Designing a minibinder for a bacterial PilZ domain-containing protein

This site on a bacterial PilZ domain-containing protein mixes leucines and aromatic rings with polar and charged side chains, spread over strands and loops. A binder has to cover the nonpolar surface without stripping water from polar groups and leaving them unpaired.

Target sequence: MKGLKKYIRRERRRHPRHPICTDVDFFVWDTLIRRPRTGKARGCLTAVSVKGACLQTRQLQMGNHHLLLDNDPGGRTVVKIEIPSPSGEPPWDIQARVLSYDKHPERKQYPFDVRLQFVNPTHAQIKNIEQLIRSQSSPKSEEKKDS

Starting binder, 79 residues: NRRVLRKLQALADTIESLPPDTQKEHEKPLDPLERFIEAEDPGERRKAKEKFLKAKRKLKDDDGVNLAPSFQKVFNAAQ

Predicted structure:
Amino acid sequence: MKGLKKYIRRERRRHPRHPICTDVDFFVWDTLIRRPRTGKARGCLTAVSVKGACLQTRQLQMGNHHLLLDNDPGGRTVVKIEIPSPSGEPPWDIQARVLSYDKHPERKQYPFDVRLQFVNPTHAQIKNIEQLIRSQSSPKSEEKKDS
Amino acid sequence: NRRVLRKLQALADTIESLPPDTQKEHEKPLDPLERFIEAEDPGERRKAKEKFLKAKRKLKDDDGVNLAPSFQKVFNAAQ
């Protein structure tokens, strides 16, 4: 197969170290009829901020829905991400739209990075995002507190 | 043209992630679609369109996956 390889981005300055990520389930959600459009897939959520995150996953095609090509700018369909909570608490979810993707063929489990922007997160969801960010960050307390 | 070619690349990357038999089936419309997007000559563009539509119509559901709608979306963006 020719031609199509010429569109692969070839400017890479460095490869990121293996980032800490959170295992998640995700699926495409229809916000108008309030039903899933697809079954669930596995991924790993990283680079989390209050505005968005990176979803690492094996596939861009979810049944008959393509995360990039069927991304509706009008907002009818979104990606719904189910995120585990600490022990004993129910999982929570958040909605996002797909901004872009990158392919990393050197990764065997999740070769796709899908960049997401969160859609209208509630105050409770923002608090959960902030908690997730803290749990993924390395503590800055490497030095021991003494007396 | 650059935006449309990026969409085609997303579709090609998707196809590469499929099982080999499914990949062989779904890759057939890629070359005629690329030729359609890049063609400057109206005759070549028309021939590429005909080959693309023929190949797309032959796509079948496989394990709940059919990329014909995704191909159609890229084609519509290129017109």

Initially, binder helix 1 runs across target L69, Y101, K103 and F112, helix 4 meets the target loop from Q61 to D70, and helix 2 touches the target's N-terminal segment. Each step changes the binder and is compared with the parent sequence, the best design so far. All structures and effects described here are computed, and none is measured by experiment.

Step 1. S to A at position 17 leaves predicted binding essentially unchanged and is not kept. Either side chain at this helix 1 position rests against target F112, suggesting that the hydroxyl is dispensable. Elsewhere, helix 1 gains contacts with target Y7 and R9, while binder L30 leaves target L4.

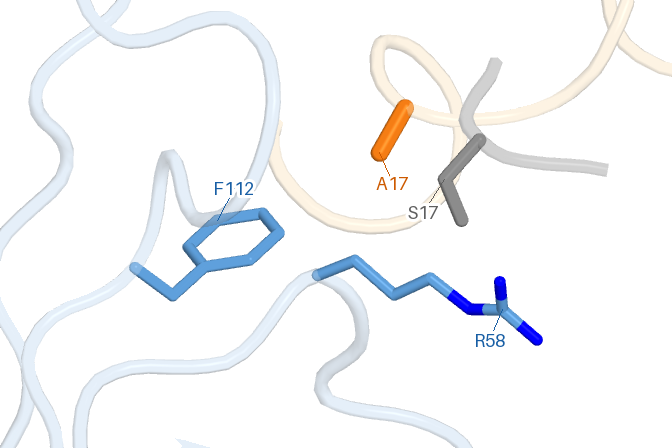
S to A at position 17 with target R58 and F112, showing the old side chain in gray, the new in orange and target residues in blue. Dashes in these pictures mark polar contacts in a single prediction; the text follows the consensus of the predictions, so the two can differ.

Step 2. D to E at position 13, T to V at 14, L to G at 30 and S to K at 70 are together predicted to diminish binding greatly. In the parent sequence, D13 hydrogen-bonds to target Y101 and forms a salt bridge with target K103, while T14 hydrogen-bonds to target H66. The variant cannot be placed reliably. Glutamate may overreach and valine lacks a hydroxyl, but the effects cannot be separated.

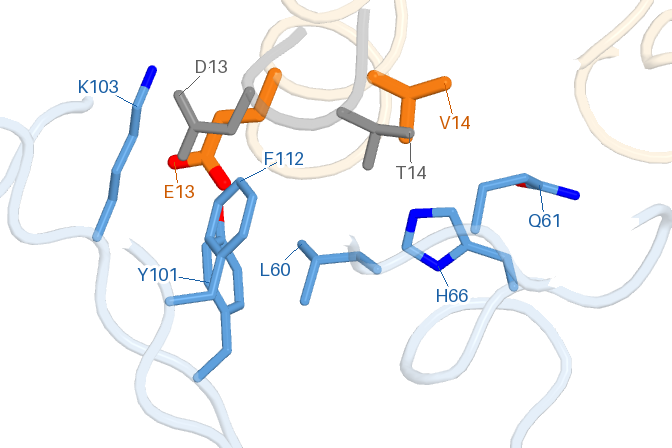
D to E at position 13 and T to V at 14, overlaid on the parent pose with target H66, Y101 and K103.

Step 3. E to D at position 38 is predicted to be tolerated, without a gain, so the parent sequence stays. Neither acid makes a lasting contact with the target from this helix 2 position.

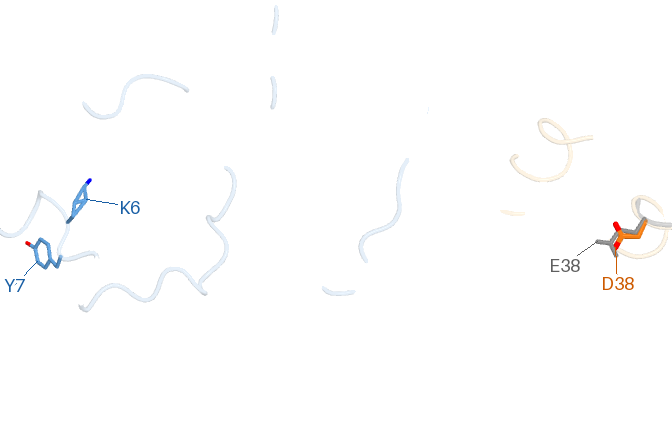
E to D at position 38, with target K6 and Y7.

Step 4. With N to S at position 1, E to Q at 27, K to P at 60 and N to D at 66, predicted binding is about the same, and nothing is retained. The first three positions lie off the interface. The binder shifts, its L30 loses target L4, and its residue 66 grazes target Q61 instead of N64.

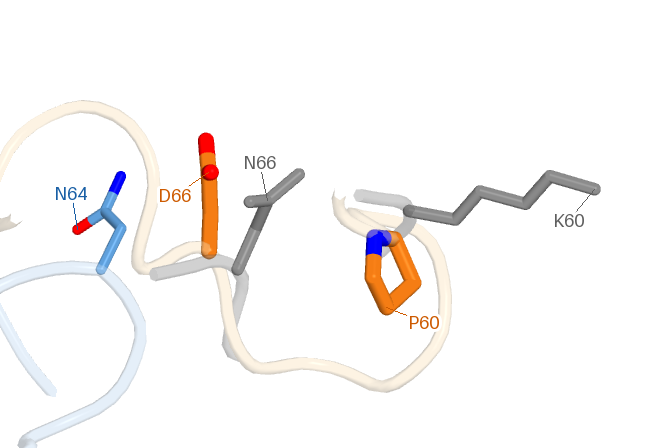
N to D at position 66 and K to P at 60, with target N64.

Step 5. L to I at position 5, D to T at 13, L to A at 67 and S to Y at 70 are strongly disfavored by the calculation. No dependable binding arrangement emerges. Threonine cannot replace the charge facing target K103, and alanine offers less surface to target Q61 than leucine does; either could contribute.

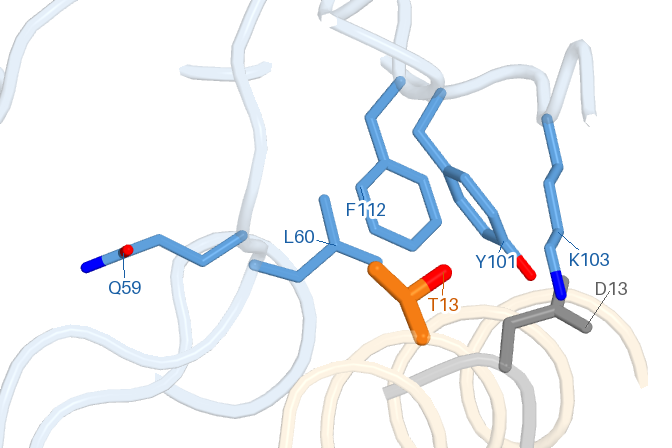
D to T at position 13, overlaid on the parent pose with target Y101, K103 and F112.

Step 6. Combining L to I at position 8, A to R at 10, E to V at 34 and S to D at 70 sharply reduces predicted binding. Binder A10 normally sits against target Y101, where a long, charged arginine may be hard to accommodate. With several changes and an uncertain placement, this is only one possible cause.

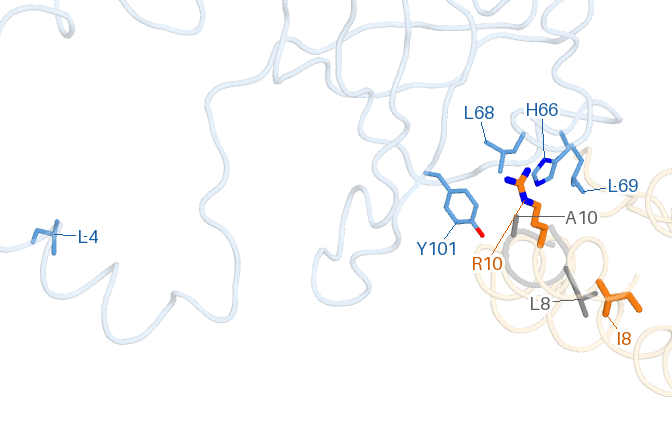
A to R at position 10 and L to I at 8, with target L4, L68, L69 and Y101.

Step 7. K to A at position 7, D to Y at 13, E to L at 34 and N to M at 66 are predicted to be very damaging. The complex cannot be modelled with confidence. Plausible costs include losing the lysine's contact with target L69 and replacing the acid beside target K103 with a bulky neutral ring.

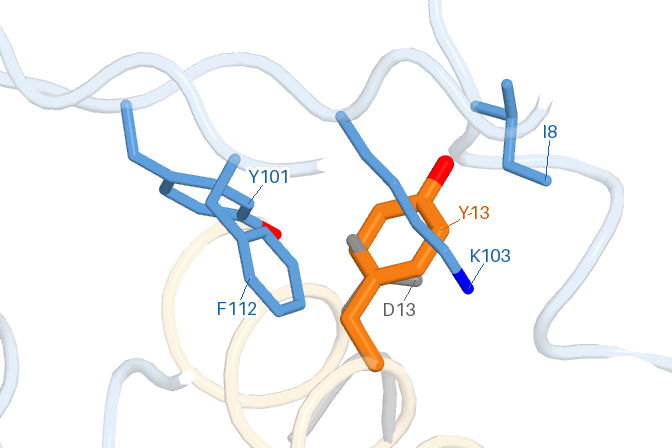
D to Y at position 13, overlaid on the parent pose with target Y101, K103 and F112.

Step 8. For K to R at position 7, A to G at 10, D to P at 13 and E to K at 38, predicted binding is greatly reduced. The binder's position becomes uncertain. Besides removing an acidic partner for target K103, this set puts glycine and proline into helix 1, which may destabilize it.

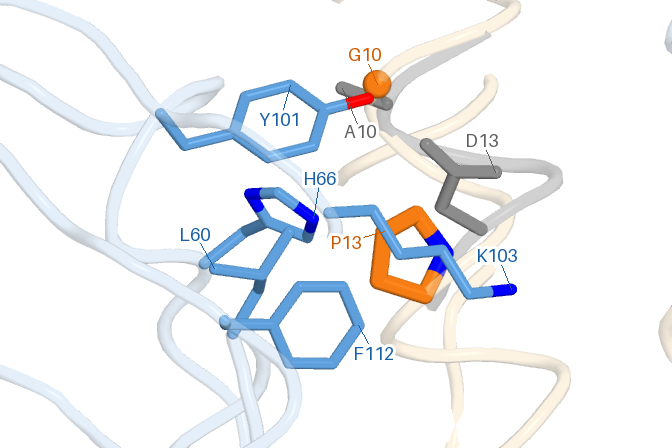
D to P at position 13 and A to G at 10, overlaid on the parent pose with target H66, Y101 and K103.

Step 9. N to F at position 66 is predicted to be neutral and is not adopted. The asparagine in this binder loop only brushes target N64, and the ring only brushes target Q61 and N64, so it probably buries little extra surface.

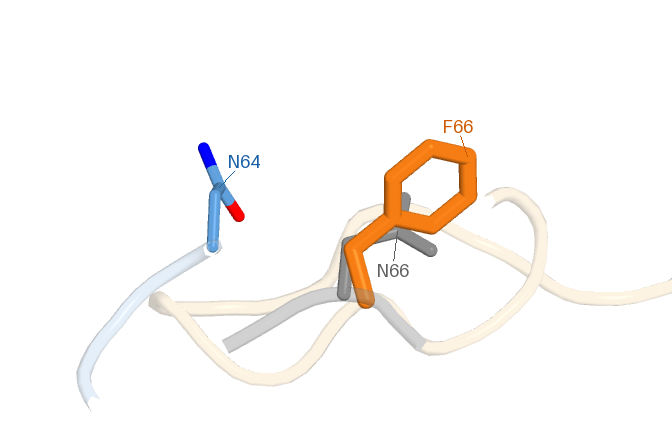
N to F at position 66, with target N64.

Step 10. K to R at position 7 with E to R at 16 is predicted to diminish binding. Binder R7 stays against target L69 and adds a hydrogen bond to its backbone, but position 16 loses its salt bridge to target K103. The binder also shifts, giving up some packing with target L4, D70 and F112. The charge reversal is a likely cause, though it is not tested alone.

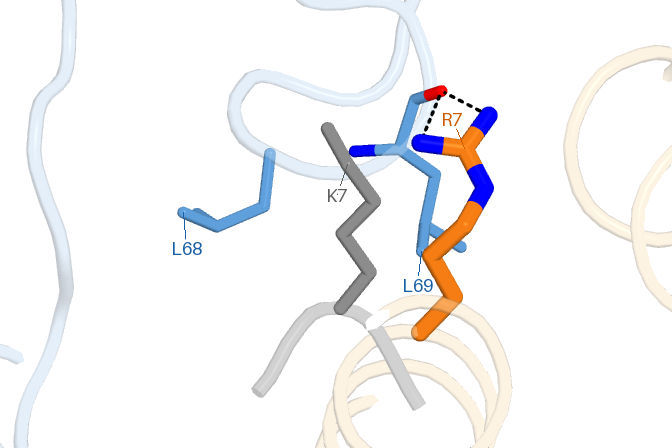
K to R at position 7, with target L68 and L69.

Step 11. The calculation strongly disfavors D to S at position 13, G to D at 64, N to H at 66 and L to I at 67. No trustworthy pose remains to inspect. Serine is small and polar like aspartate but cannot form a salt bridge with target K103, and the other changes may add to the cost.

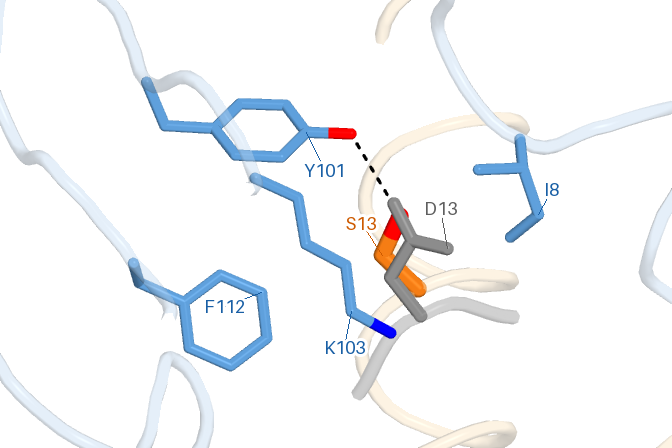
D to S at position 13, with target Y101, K103 and F112.

Step 12. After L to F at position 8, predicted binding is roughly unchanged, and the parent sequence stands. The leucine lies against target L4, whereas the ring lies against target Y7, apparently an even exchange of nonpolar contacts.

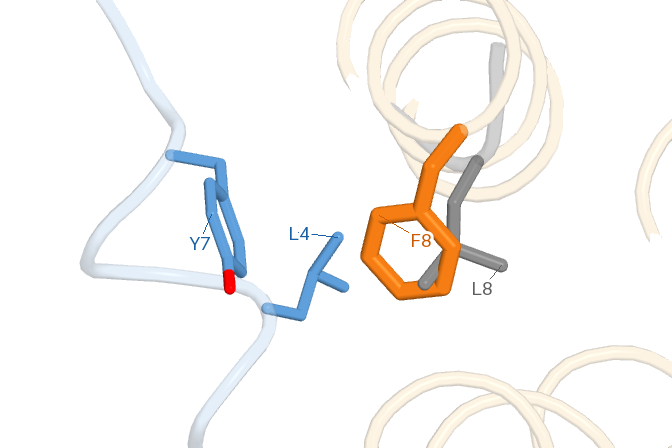
L to F at position 8, with target L4 and Y7.

Step 13. L to T at position 5, Q to G at 9, L to E at 30 and K to W at 73 are predicted to be severely damaging. In the parent sequence, Q9 contacts target Y7 and Y101, L30 meets target L4, and K73 forms a salt bridge with target D70. The variant has no reliable placement; lost contacts or a less stable helix 1 could be responsible.

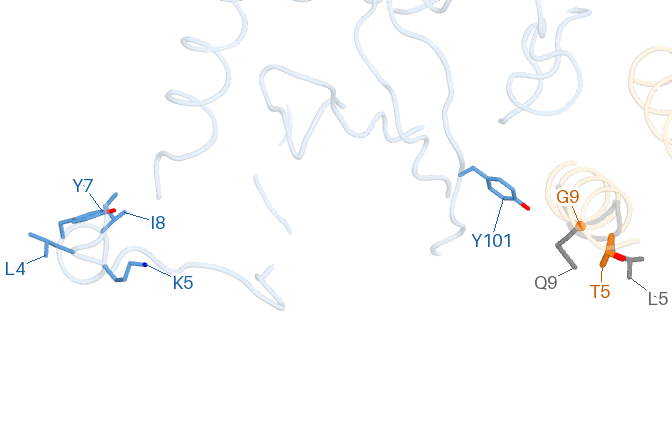
Q to G at position 9 and L to T at 5, with target L4, Y7 and Y101.

Step 14. R to K at position 6, L to V at 53, N to G at 66 and S to T at 70 are predicted to be tolerated without benefit and are not carried forward. Binder G66 makes a backbone hydrogen bond with target G63, binder T70 settles against target H66 and L69, and binder A10 also reaches L69. Binder L30 loses target L4. The contacts do not clearly explain why no gain follows.

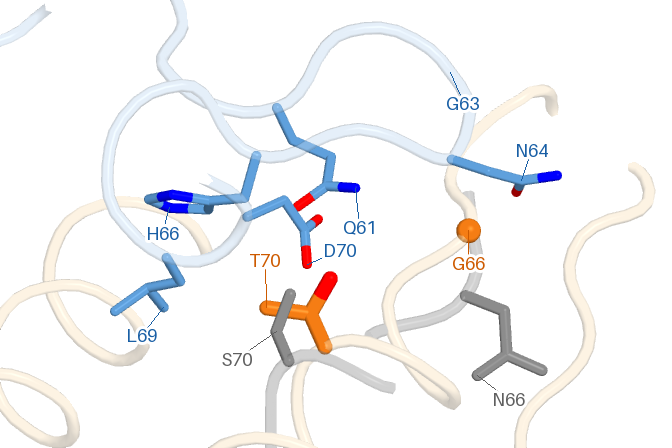
S to T at position 70 and N to G at 66, with target G63, H66 and L69.

Step 15. D to I at position 13 is predicted to diminish binding drastically. Isoleucine can supply neither the hydrogen bond to target Y101 nor the salt bridge to target K103, and the binder is no longer placed reliably. This isolated change supports the inference that losing binder D13 contributes to the earlier losses with E, T, Y, P and S here.

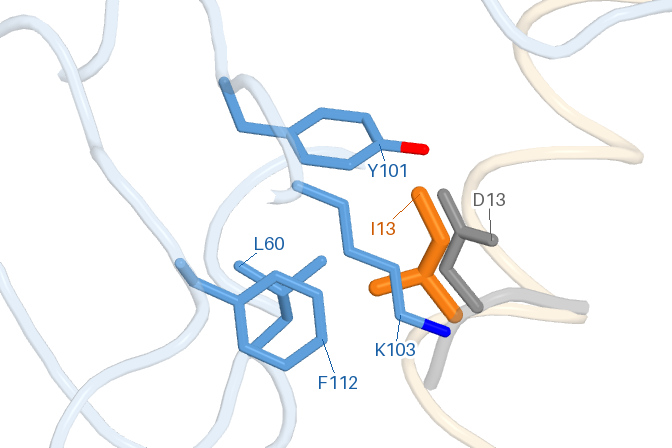
D to I at position 13, overlaid on the parent pose with target L60, Y101, K103 and F112.

Step 16. A to I at position 10 is predicted to boost binding and enters the parent sequence. Alanine contacts only target Y101, while isoleucine spans target L68, L69 and Y101. The binder shifts, losing this position's backbone hydrogen bond to Y101, along with the packing of its D13 against target F112 and its L30 against target L4. Fuller coverage of the hydrophobic patch appears to outweigh those losses.

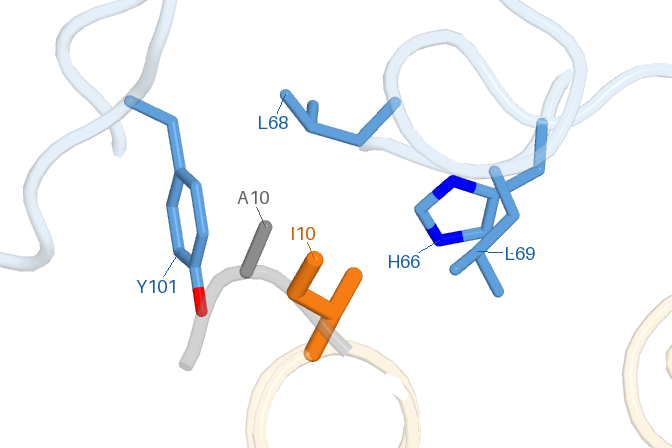
A to I at position 10, with target H66, L68, L69 and Y101.

Step 17. S to A at position 17 with S to T at 70 improves predicted binding, and both are kept. Binder A17 still meets target F112. Binder T70 preserves the hydrogen bond that serine now makes to target Q61 and adds packing against target H66 and L69. Binder T14 also gains packing against H66, while binder V74 loses L69. The threonine's methyl is a plausible source of the gain, but these changes bring none in steps 1 and 14, so their pairing or the presence of binder I10 may matter.

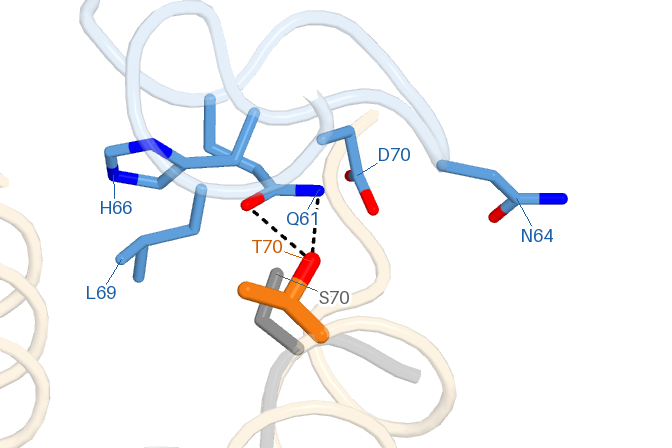
S to T at position 70, with target Q61, H66 and L69.

Step 18. L to G at position 11 with G to A at 64 is heavily disfavored by the calculation, and both are dropped. Position 11 loses its contact with target L69, and position 64 loses the backbone hydrogen bond it now makes with target G63. Glycine may leave a gap and loosen helix 1, while alanine may restrict the binder loop; their shares are unknown.

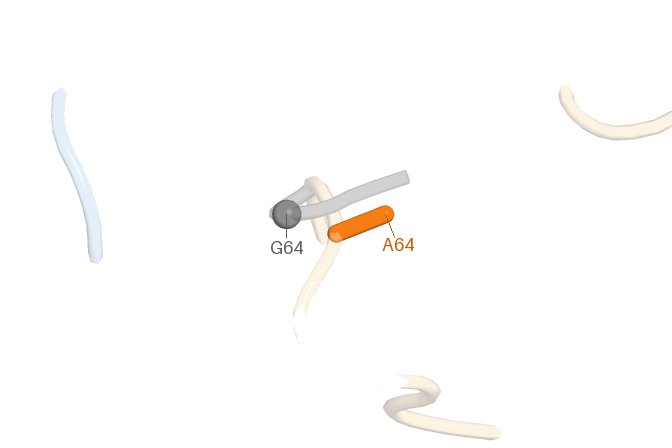
G to A at position 64, with the parent binder overlaid on the new pose.

Step 19. L to V at position 53, D to N at 63, N to G at 66 and L to M at 67 are predicted to be advantageous, and all are kept. Methionine lies against target Q61 as leucine does, and positions 53 and 63 remain off the interface. Position 66 gives up backbone hydrogen bonds to target Q61 and G63 for glancing contacts. These contacts do not account for the improvement.

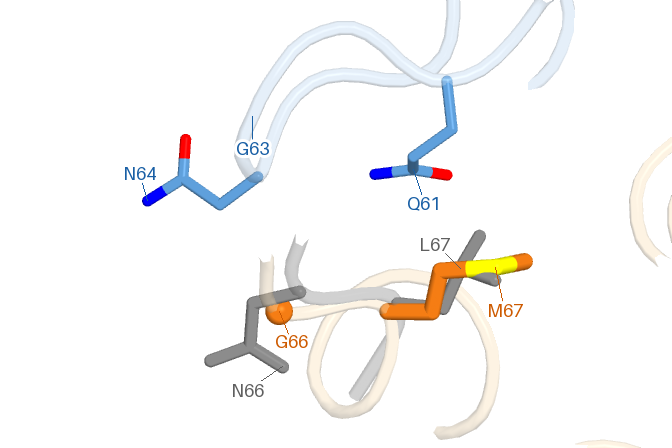
N to G at position 66 and L to M at 67, with target Q61, G63 and N64.

The best design combines steps 16, 17 and 19. Its predicted binding is far better than that of the starting binder, and its interface is modelled with confidence.

Final sequence: NRRVLRKLQILADTIEALPPDTQKEHEKPLDPLERFIEAEDPGERRKAKEKFVKAKRKLKDDNGVGMAPTFQKVFNAAQ

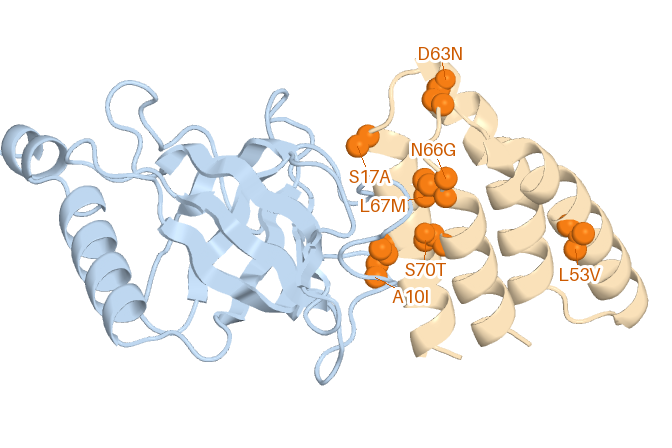
The final complex, with the target in pale blue, the binder in pale orange and side chains that differ from the start as orange spheres.

The predictions favor a helix 1 that pairs specific polar contacts with hydrophobic cover. The clearest preference is for aspartate at binder position 13, facing target Y101 and K103, with binder E16 offering K103 another acid. Isoleucine is favored over alanine at position 10, where it covers target L68, L69 and Y101, while binder K7 and L11 also lie against L69. Binder T14 hydrogen-bonds to target H66, and a small residue at 17 meets target F112.

On helix 4, the favored design uses threonine at 70 to hydrogen-bond to target Q61 and pack against target H66 and L69. Nonpolar residues at 67 and 74 meet target Q61 and L69 respectively, and lysine at 73 pairs with target D70. Binder positions 8, 38 and 66 allow some variation. The predictions argue most directly against replacing binder D13. On the weaker evidence of combined changes, they also disfavor arginine at 10 or 16 and glycine or proline within helix 1.